# Side-chain replacements in a minibinder against ribosomal protein eL18

The target was eL18, a protein of the large ribosomal subunit, from the Asgard group of archaea.

Target sequence: MPKPTGPSDPITVALIRDLRKKNAADKKHNFWNVLSKKLGKPRRIRPAINLSKISRHARKGELVVVPGKVLASGEINGSFTVAALNFSEVAKEKITKAGGKAITLRDLMELPATELKRVRILA

Starting binder, 67 residues: NELKREAERLYDILFRISERIMRRIRRELMKNPKLSKREARRIYLRIKMKMQDIMTDIRKILEAAAQ

The predicted pose of the binder on its target:
């Protein structure tokens, strides 16, 4: 049950519910639970991650997951698939220009298991 | 140089067009009464991944042409 200070927007609430269902169905991966908990925090403390942070922390072949917004500051130094709650339009463009993919967290729930082997959550 | 800047501008235009196309595709998939919401999201994701691959190939073609 969510705490009173968690998110109130219907889209995020539905996403958290669906992530909890995914967690129950996919016992092999604990990151669904981690994501649902991070999204359950108040909107004001959701992370906003610049591309430079992705470049610094992500390793080649990892799927980068952000429980918040991806911002366009900095450069991305590789072809990463990035899943986030939201992207600035410029951030999407930069990720794609570098050969990567920008998908939503809802899109993430539809990826085949073969794409979920090396997940890194950045907050 | 001038060719590189022109290639970057064209890529940016094409990227924005591709995003507009993807929004229309999402709307059409989500309003289809013969698809569940999960089916529509899965089809949308497949198309989205293909579109992003196409945009990557377009970038490479434009960059090679501007060499």
């Amino acid at each position: 049950m969510p705490k009173p200070t968690g998110p109130s927007d219907p889209i995020t609430v539905a996403l958290i519910r669906d992530l909890r269902k995914k967690n129950a169905a996919d016992k092999k991966h604990n990151f669904w639970n981690v994501l649902s908990k991070k999204l359950g925090k108040p909107r004001r403390i959701r992370p906003a991650i610049n591309l430079s942070k992705i470049s610094r922390h992500a390793r080649k072949g990892e799927l980068v997951v952000v429980p918040g917004k991806v911002l366009a500051s900095g450069e991305i130094n590789g072809s990463f698939t990035v899943a986030a709650l939201n992207f600035s339009e410029v951030a999407k463009e930069k990720i794609t220009k570098a050969g990567g993919k920008a998908i939503t967290l809802r899109d993430l729930m539809e990826l085949p298991a073969t794409e979920l082997k090396r997940v890194r959550i950045l907050a | 140089n001038e060719l590189k800047r022109e290639a970057e501008r064209l890529y940016d235009i094409l990227f924005r067009i591709s995003e507009r196309i993807m929004r229309r595709i999402r709307r059409e998939l989500m309003k289809n009464p013969k698809l569940s919401k999960r089916e529509a999201r899965r089809i949308y994701l497949r198309i989205k991944m293909k579109m992003q691959d196409i945009m990557t190939d377009i970038r490479k073609i434009l960059e090679a042409a501007a060499q």

The site on the target ran from a helix bearing Lys92, Glu93, Thr96 and Lys97, through a loop and a strand containing Lys101 to Thr104, to an acidic patch at Asp107 and Glu110. The binder's first helix lay against the target helix, while its second reached across the loop, strand and acidic patch.

All structures and binding effects here were computed, and would need experiments to confirm them. Each variant was made by replacing binder residues in the best design so far.

## 1. Tryptophan in place of Lys48

Lys48, in the binder's second helix, rested against target Ile103 and formed a salt bridge with target Asp107. Tryptophan brought a predicted loss. The variant could not be placed reliably on the target, perhaps because a neutral ring cannot sustain that charge pair.

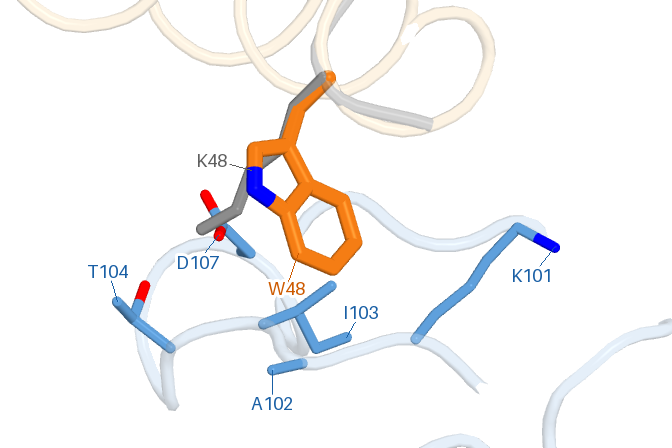
Tryptophan (orange) in place of Lys48 (gray), overlaid on the earlier pose, with target Ile103 and Asp107 among the blue residues. In every panel, a dashed line is a polar contact in that particular model; the discussion ignores those that don't recur across predictions.

## 2. Proline in place of Lys37, alanine in place of Arg41, leucine in place of Met49

In the second helix, Lys37 had no steady partner, Arg41 lay against the likewise positive target Arg106, and Met49 touched target Lys101 and Leu111. Predicted affinity was higher, and all three replacements were carried forward.

Pro37 and Ala41 made no lasting contact, while Leu49 retained only target Lys101. Relief of repulsion between the arginines is a plausible explanation, although the gain could not be assigned to any one replacement.

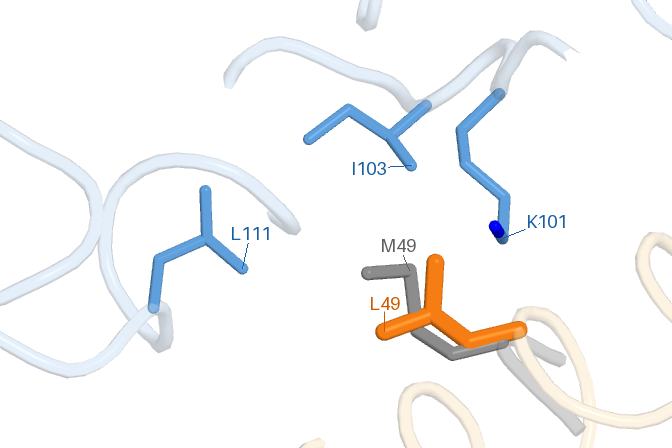
Leucine in place of Met49, with target Lys101, Ile103 and Leu111.

## 3. Histidine in place of Phe15, asparagine in place of Arg38, glutamate in place of Leu49

Phe15, in the first helix, covered target Lys92, Glu93 and Thr96. In the second, Arg38 paired with target Glu110 and Leu49 touched target Lys101. The combination gave a large predicted loss and was discarded. No dependable binding geometry emerged. Both nonpolar packing and a salt bridge may have suffered, but their shares could not be separated.

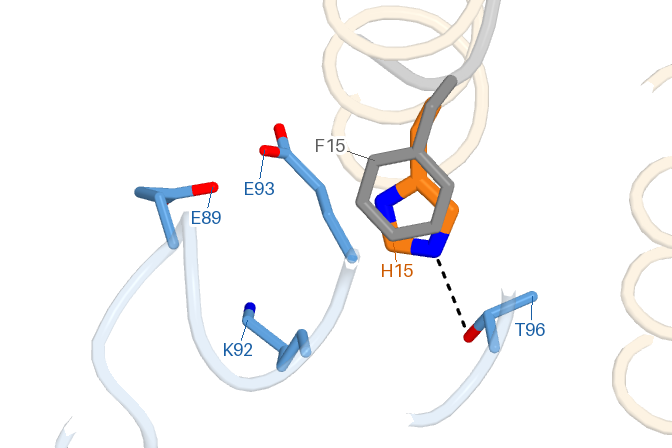
Histidine in place of Phe15, with target Lys92, Glu93 and Thr96.

## 4. Tyrosine in place of Leu49

Leu49 leaned on target Lys101, whose long hydrocarbon stem can support nonpolar packing. Tyrosine was predicted to diminish binding greatly. Its contacts remained uncertain, but a rigid aromatic ring probably suited this space less well than leucine.

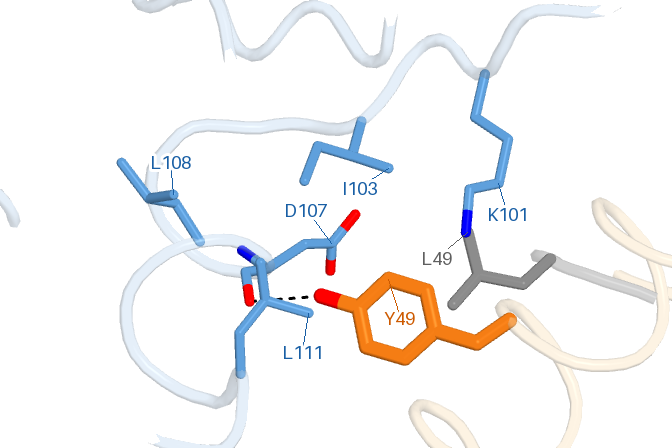
Tyrosine in place of Leu49, with target Lys101, Ile103 and Leu111.

## 5. Tryptophan in place of Leu49

A still larger ring replaced the leucine beside target Lys101. Predicted affinity was lower, and the complex was not modelled with confidence. Tryptophan cost less than tyrosine, suggesting that size alone did not govern the fit.

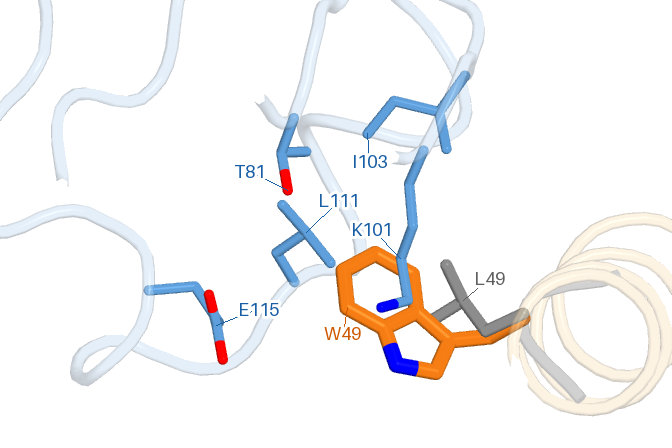
Tryptophan in place of Leu49, with target Lys101, Ile103 and Leu111.

## 6. Arginine in place of Lys48

This replacement kept the positive charge with which Lys48 engaged target Asp107. It was predicted to be very harmful, and the binder's position became uncertain. Charge was apparently insufficient: arginine's broad, flat end may not fit where lysine's small amino group did.

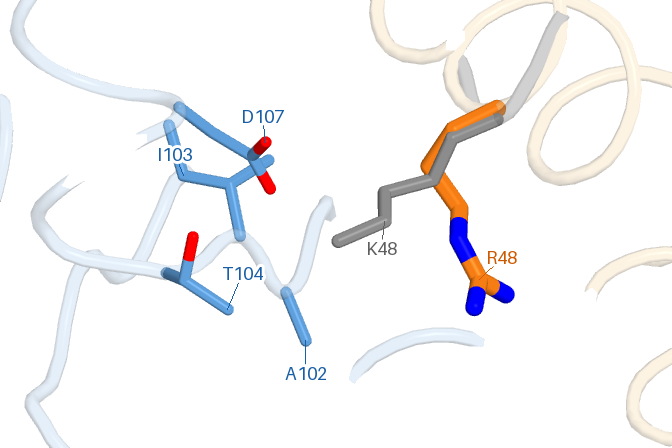
Arginine in place of Lys48, overlaid on the earlier pose beside target Ile103 and Asp107.

## 7. Methionine in place of Arg38

Arg38 formed a salt bridge with target Glu110, while also lying near the positive target Lys22. Methionine was predicted to diminish binding. It only grazed Glu110, so the lost attraction probably outweighed any relief from repulsion.

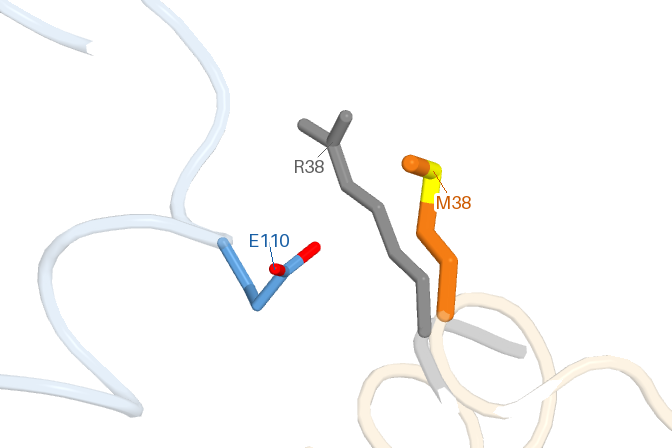
Methionine in place of Arg38, with target Glu110.

## 8. Arginine in place of Leu49

The leucine touching target Lys101 gave way to a long, positive side chain. A large predicted loss followed, with no trustworthy arrangement of the two proteins. Arginine may have repelled the lysine as well as disturbing the packing.

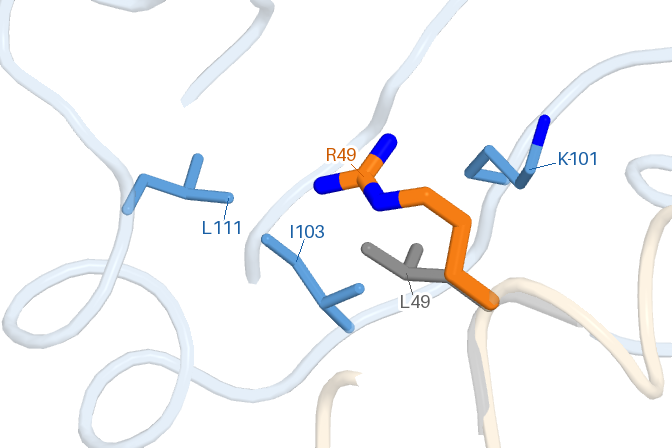
Arginine in place of Leu49, overlaid on the earlier pose beside target Lys101, Ile103 and Leu111.

## 9. Serine in place of Lys48

A short, polar residue replaced the lysine that reached target Asp107. Predicted affinity was much lower. The new contacts could not be established, but serine presumably lacked both the reach and the charge to take over.

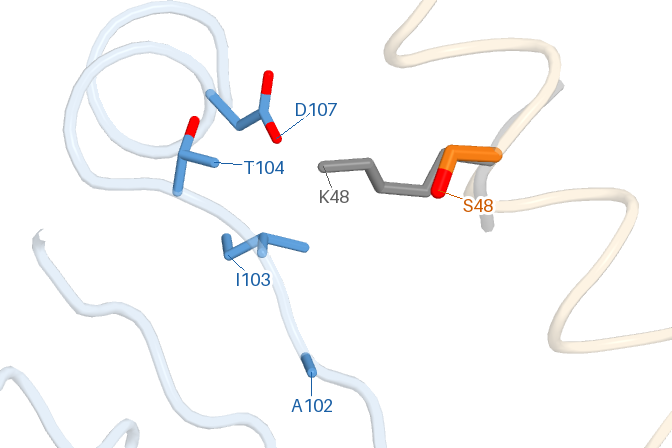
Serine in place of Lys48, with target Ile103 and Asp107.

## 10. Glutamate in place of Lys48

This replacement reversed the charge paired with target Asp107. It was predicted to be strongly harmful. No reliable pose was found, consistent with an attraction turning into repulsion between two carboxylates.

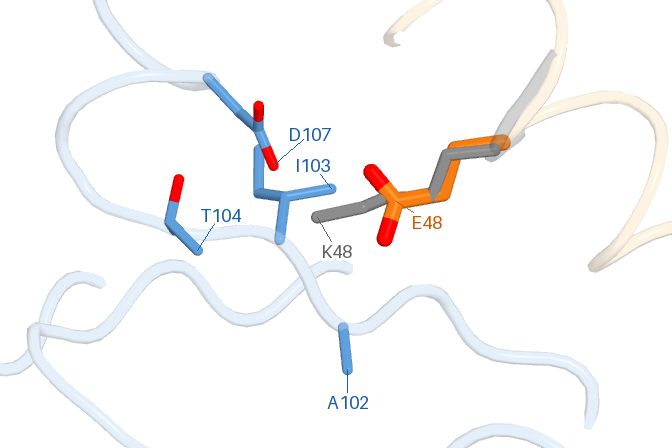
Glutamate in place of Lys48, overlaid on the earlier pose beside target Ile103 and Asp107.

## 11. Isoleucine in place of Arg38

A branched hydrocarbon replaced the arginine that bridged to target Glu110. The result was a predicted loss. Ile38 found no steady partner, and elsewhere binder Glu19 stopped packing against target Lys92. As with methionine, the missing salt bridge at position 38 was a likely cause.

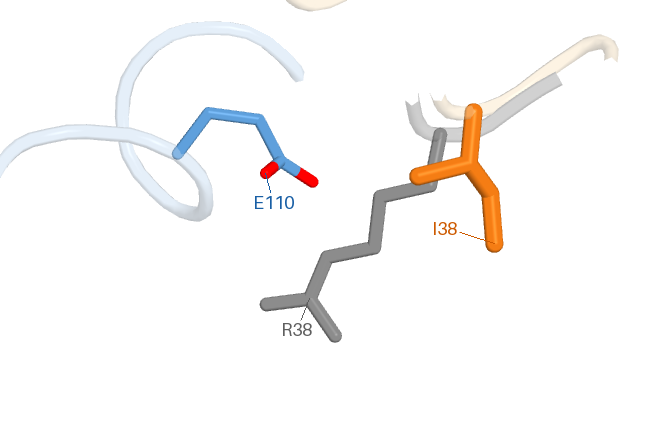
Isoleucine in place of Arg38, with target Glu110.

## 12. Histidine in place of Gln52

Gln52, in the second helix, lay against target Lys101 and hydrogen-bonded to the backbone of target Ala102. Histidine was predicted to diminish binding sharply, leaving the pose in doubt. Although histidine can form hydrogen bonds, its ring may not reproduce the reach and direction of glutamine's amide.

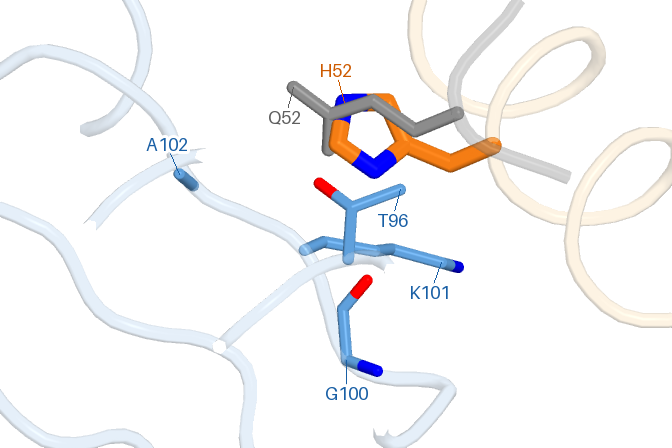
Histidine in place of Gln52, with target Thr96, Lys101 and Ala102.

## 13. Tyrosine in place of Lys48

A phenol ring replaced the charged partner of target Asp107. Predicted affinity was far lower, and the interface could not be defined. Together with the other replacements here, this suggested a need for both lysine's charge and its slender shape.

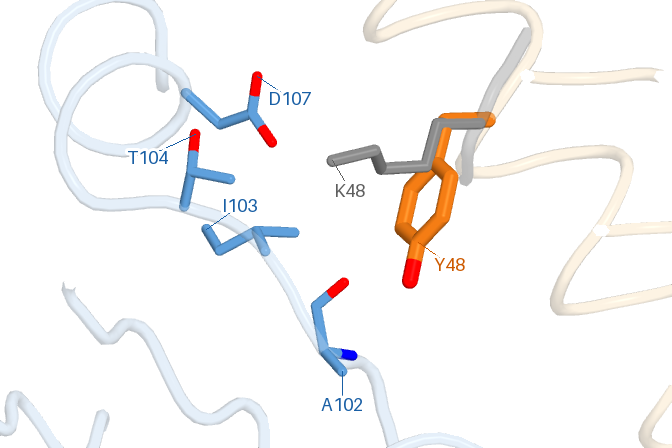
Tyrosine in place of Lys48, overlaid on the earlier pose beside target Ile103 and Asp107.

## 14. Leucine in place of Gln52

Leucine removed the amide that bonded to the backbone of target Ala102 while keeping a similar bulk. It was predicted to be harmful. The variant had no well-defined pose, plausibly because a hydrocarbon side chain cannot supply that hydrogen bond.

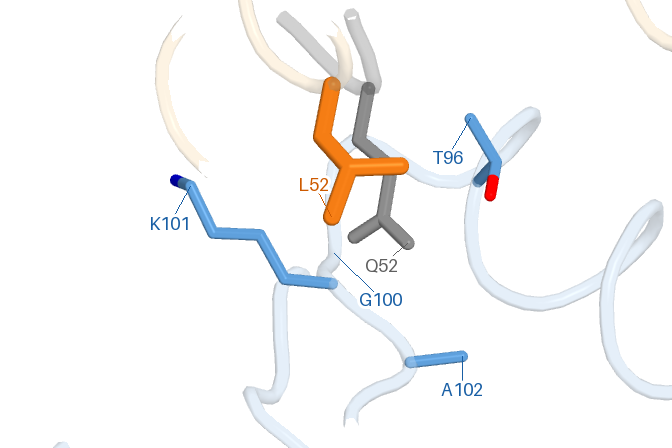
Leucine in place of Gln52, with target Thr96, Lys101 and Ala102.

## 15. Aspartate in place of Glu8, lysine in place of Pro37, leucine in place of Ala65

Neither Glu8 in the first helix nor Pro37 and Ala65 in the second touched the target consistently. Together, the replacements were predicted to be harmless but offered no gain, and were not kept. Asp8 merely brushed target Lys97 and the other two still lacked partners, which probably explains the indifference.

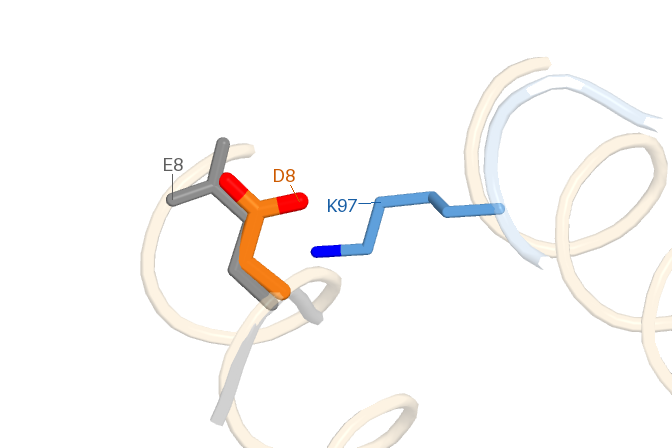
Aspartate in place of Glu8, with target Lys97.

## 16. Serine in place of Asp12

Asp12, in the first helix, formed a salt bridge with target Lys97 while pressing against the negative target Glu93. Serine produced a large predicted gain, making this the best design so far.

Ser12 hydrogen-bonded to target Glu93, and binder Tyr11 gained a hydrogen bond to the backbone of target Lys97. Exchanging repulsion for these bonds was apparently worth more than the salt bridge given up.

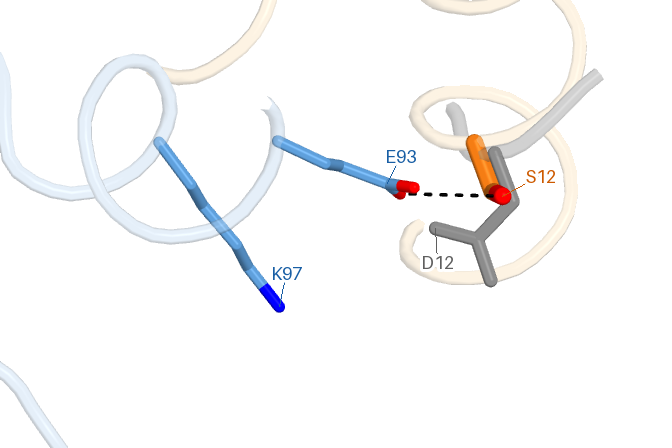
Serine in place of Asp12, with target Glu93 and Lys97.

## 17. Alanine in place of Arg59

Arg59, late in the second helix, touched target Lys97 and hydrogen-bonded to its backbone. Alanine was predicted to boost binding and was carried forward.

Ala59 kept the contact without the hydrogen bond, while binder Tyr11 gained a bond to the backbone of target Glu93. Removing a bulky positive group beside the target lysine may have let the tyrosine settle more favorably.

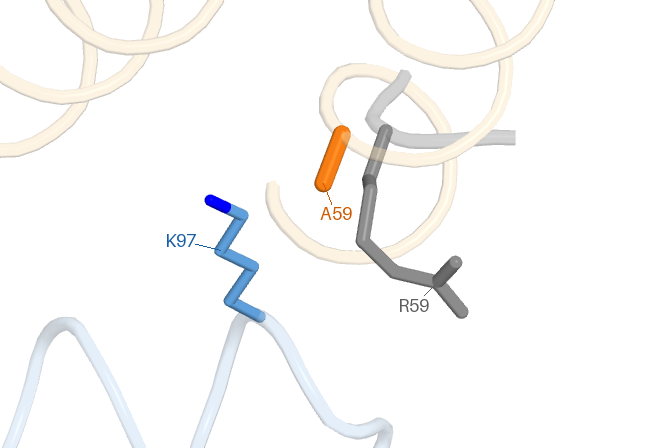
Alanine in place of Arg59, with target Lys97.

## 18. Isoleucine in place of Leu10

Leu10, in the first helix, had no regular contact with the target. With isoleucine, predicted affinity was essentially unchanged, and the replacement was not retained. Ile10 also stayed out of the interface, so this conservative exchange probably altered little.

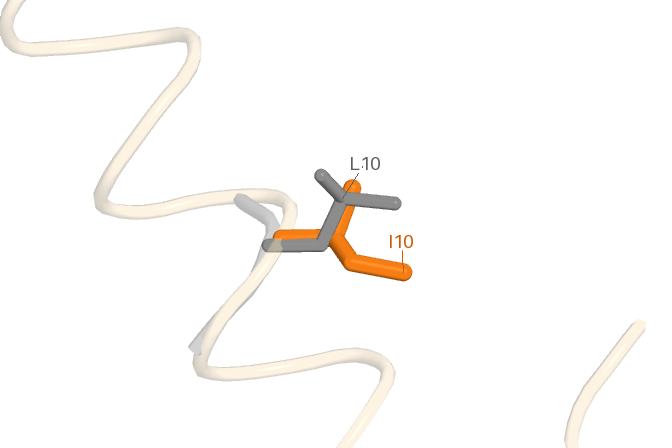
Isoleucine in place of Leu10, with no target residue near enough to show.

## The final design and what the target favored

The best design overall was variant 17, carrying Ser12, Pro37, Ala41, Leu49 and Ala59. Its predicted affinity was much higher than that of the starting binder, and its interface was modelled with confidence.

Final sequence: NELKREAERLYSILFRISERIMRRIRRELMKNPKLSPREAARIYLRIKLKMQDIMTDIAKILEAAAQ

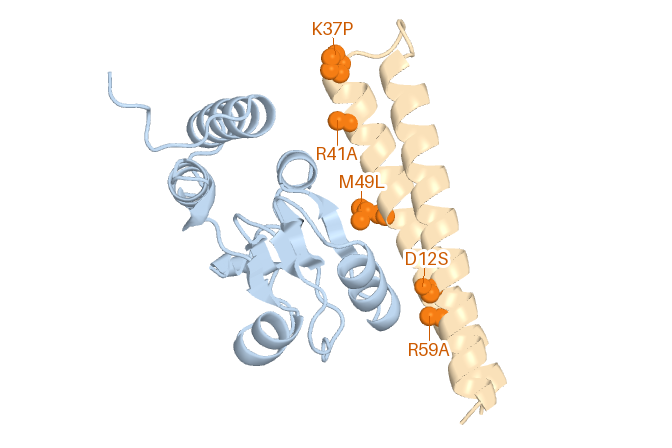
The final complex, with the target pale blue, the binder pale orange and side chains that differ from the start as orange spheres.

Opposite the target's acidic patch, the predictions favored binder Lys48 for Asp107 and binder Arg38 for Glu110. Along the target strand, they favored compact, nonpolar Leu49 against Lys101 and the amide of Gln52 against the Ala102 backbone. Near target Glu93 and Lys97, they preferred small, neutral binder residues, Ser12 and Ala59, alongside backbone hydrogen bonds from binder Tyr11. Binder Phe15 and Leu45 added packing, and binder Glu19 and Asp53 added salt bridges, though none of these was tested alone.

The predictions argued against aromatic or positive residues at binder position 49, nonpolar ones at 38, histidine or leucine at 52, and every substitute tried at 48, even arginine. They also disfavored aspartate at 12, where a salt bridge came with a like-charged neighbor.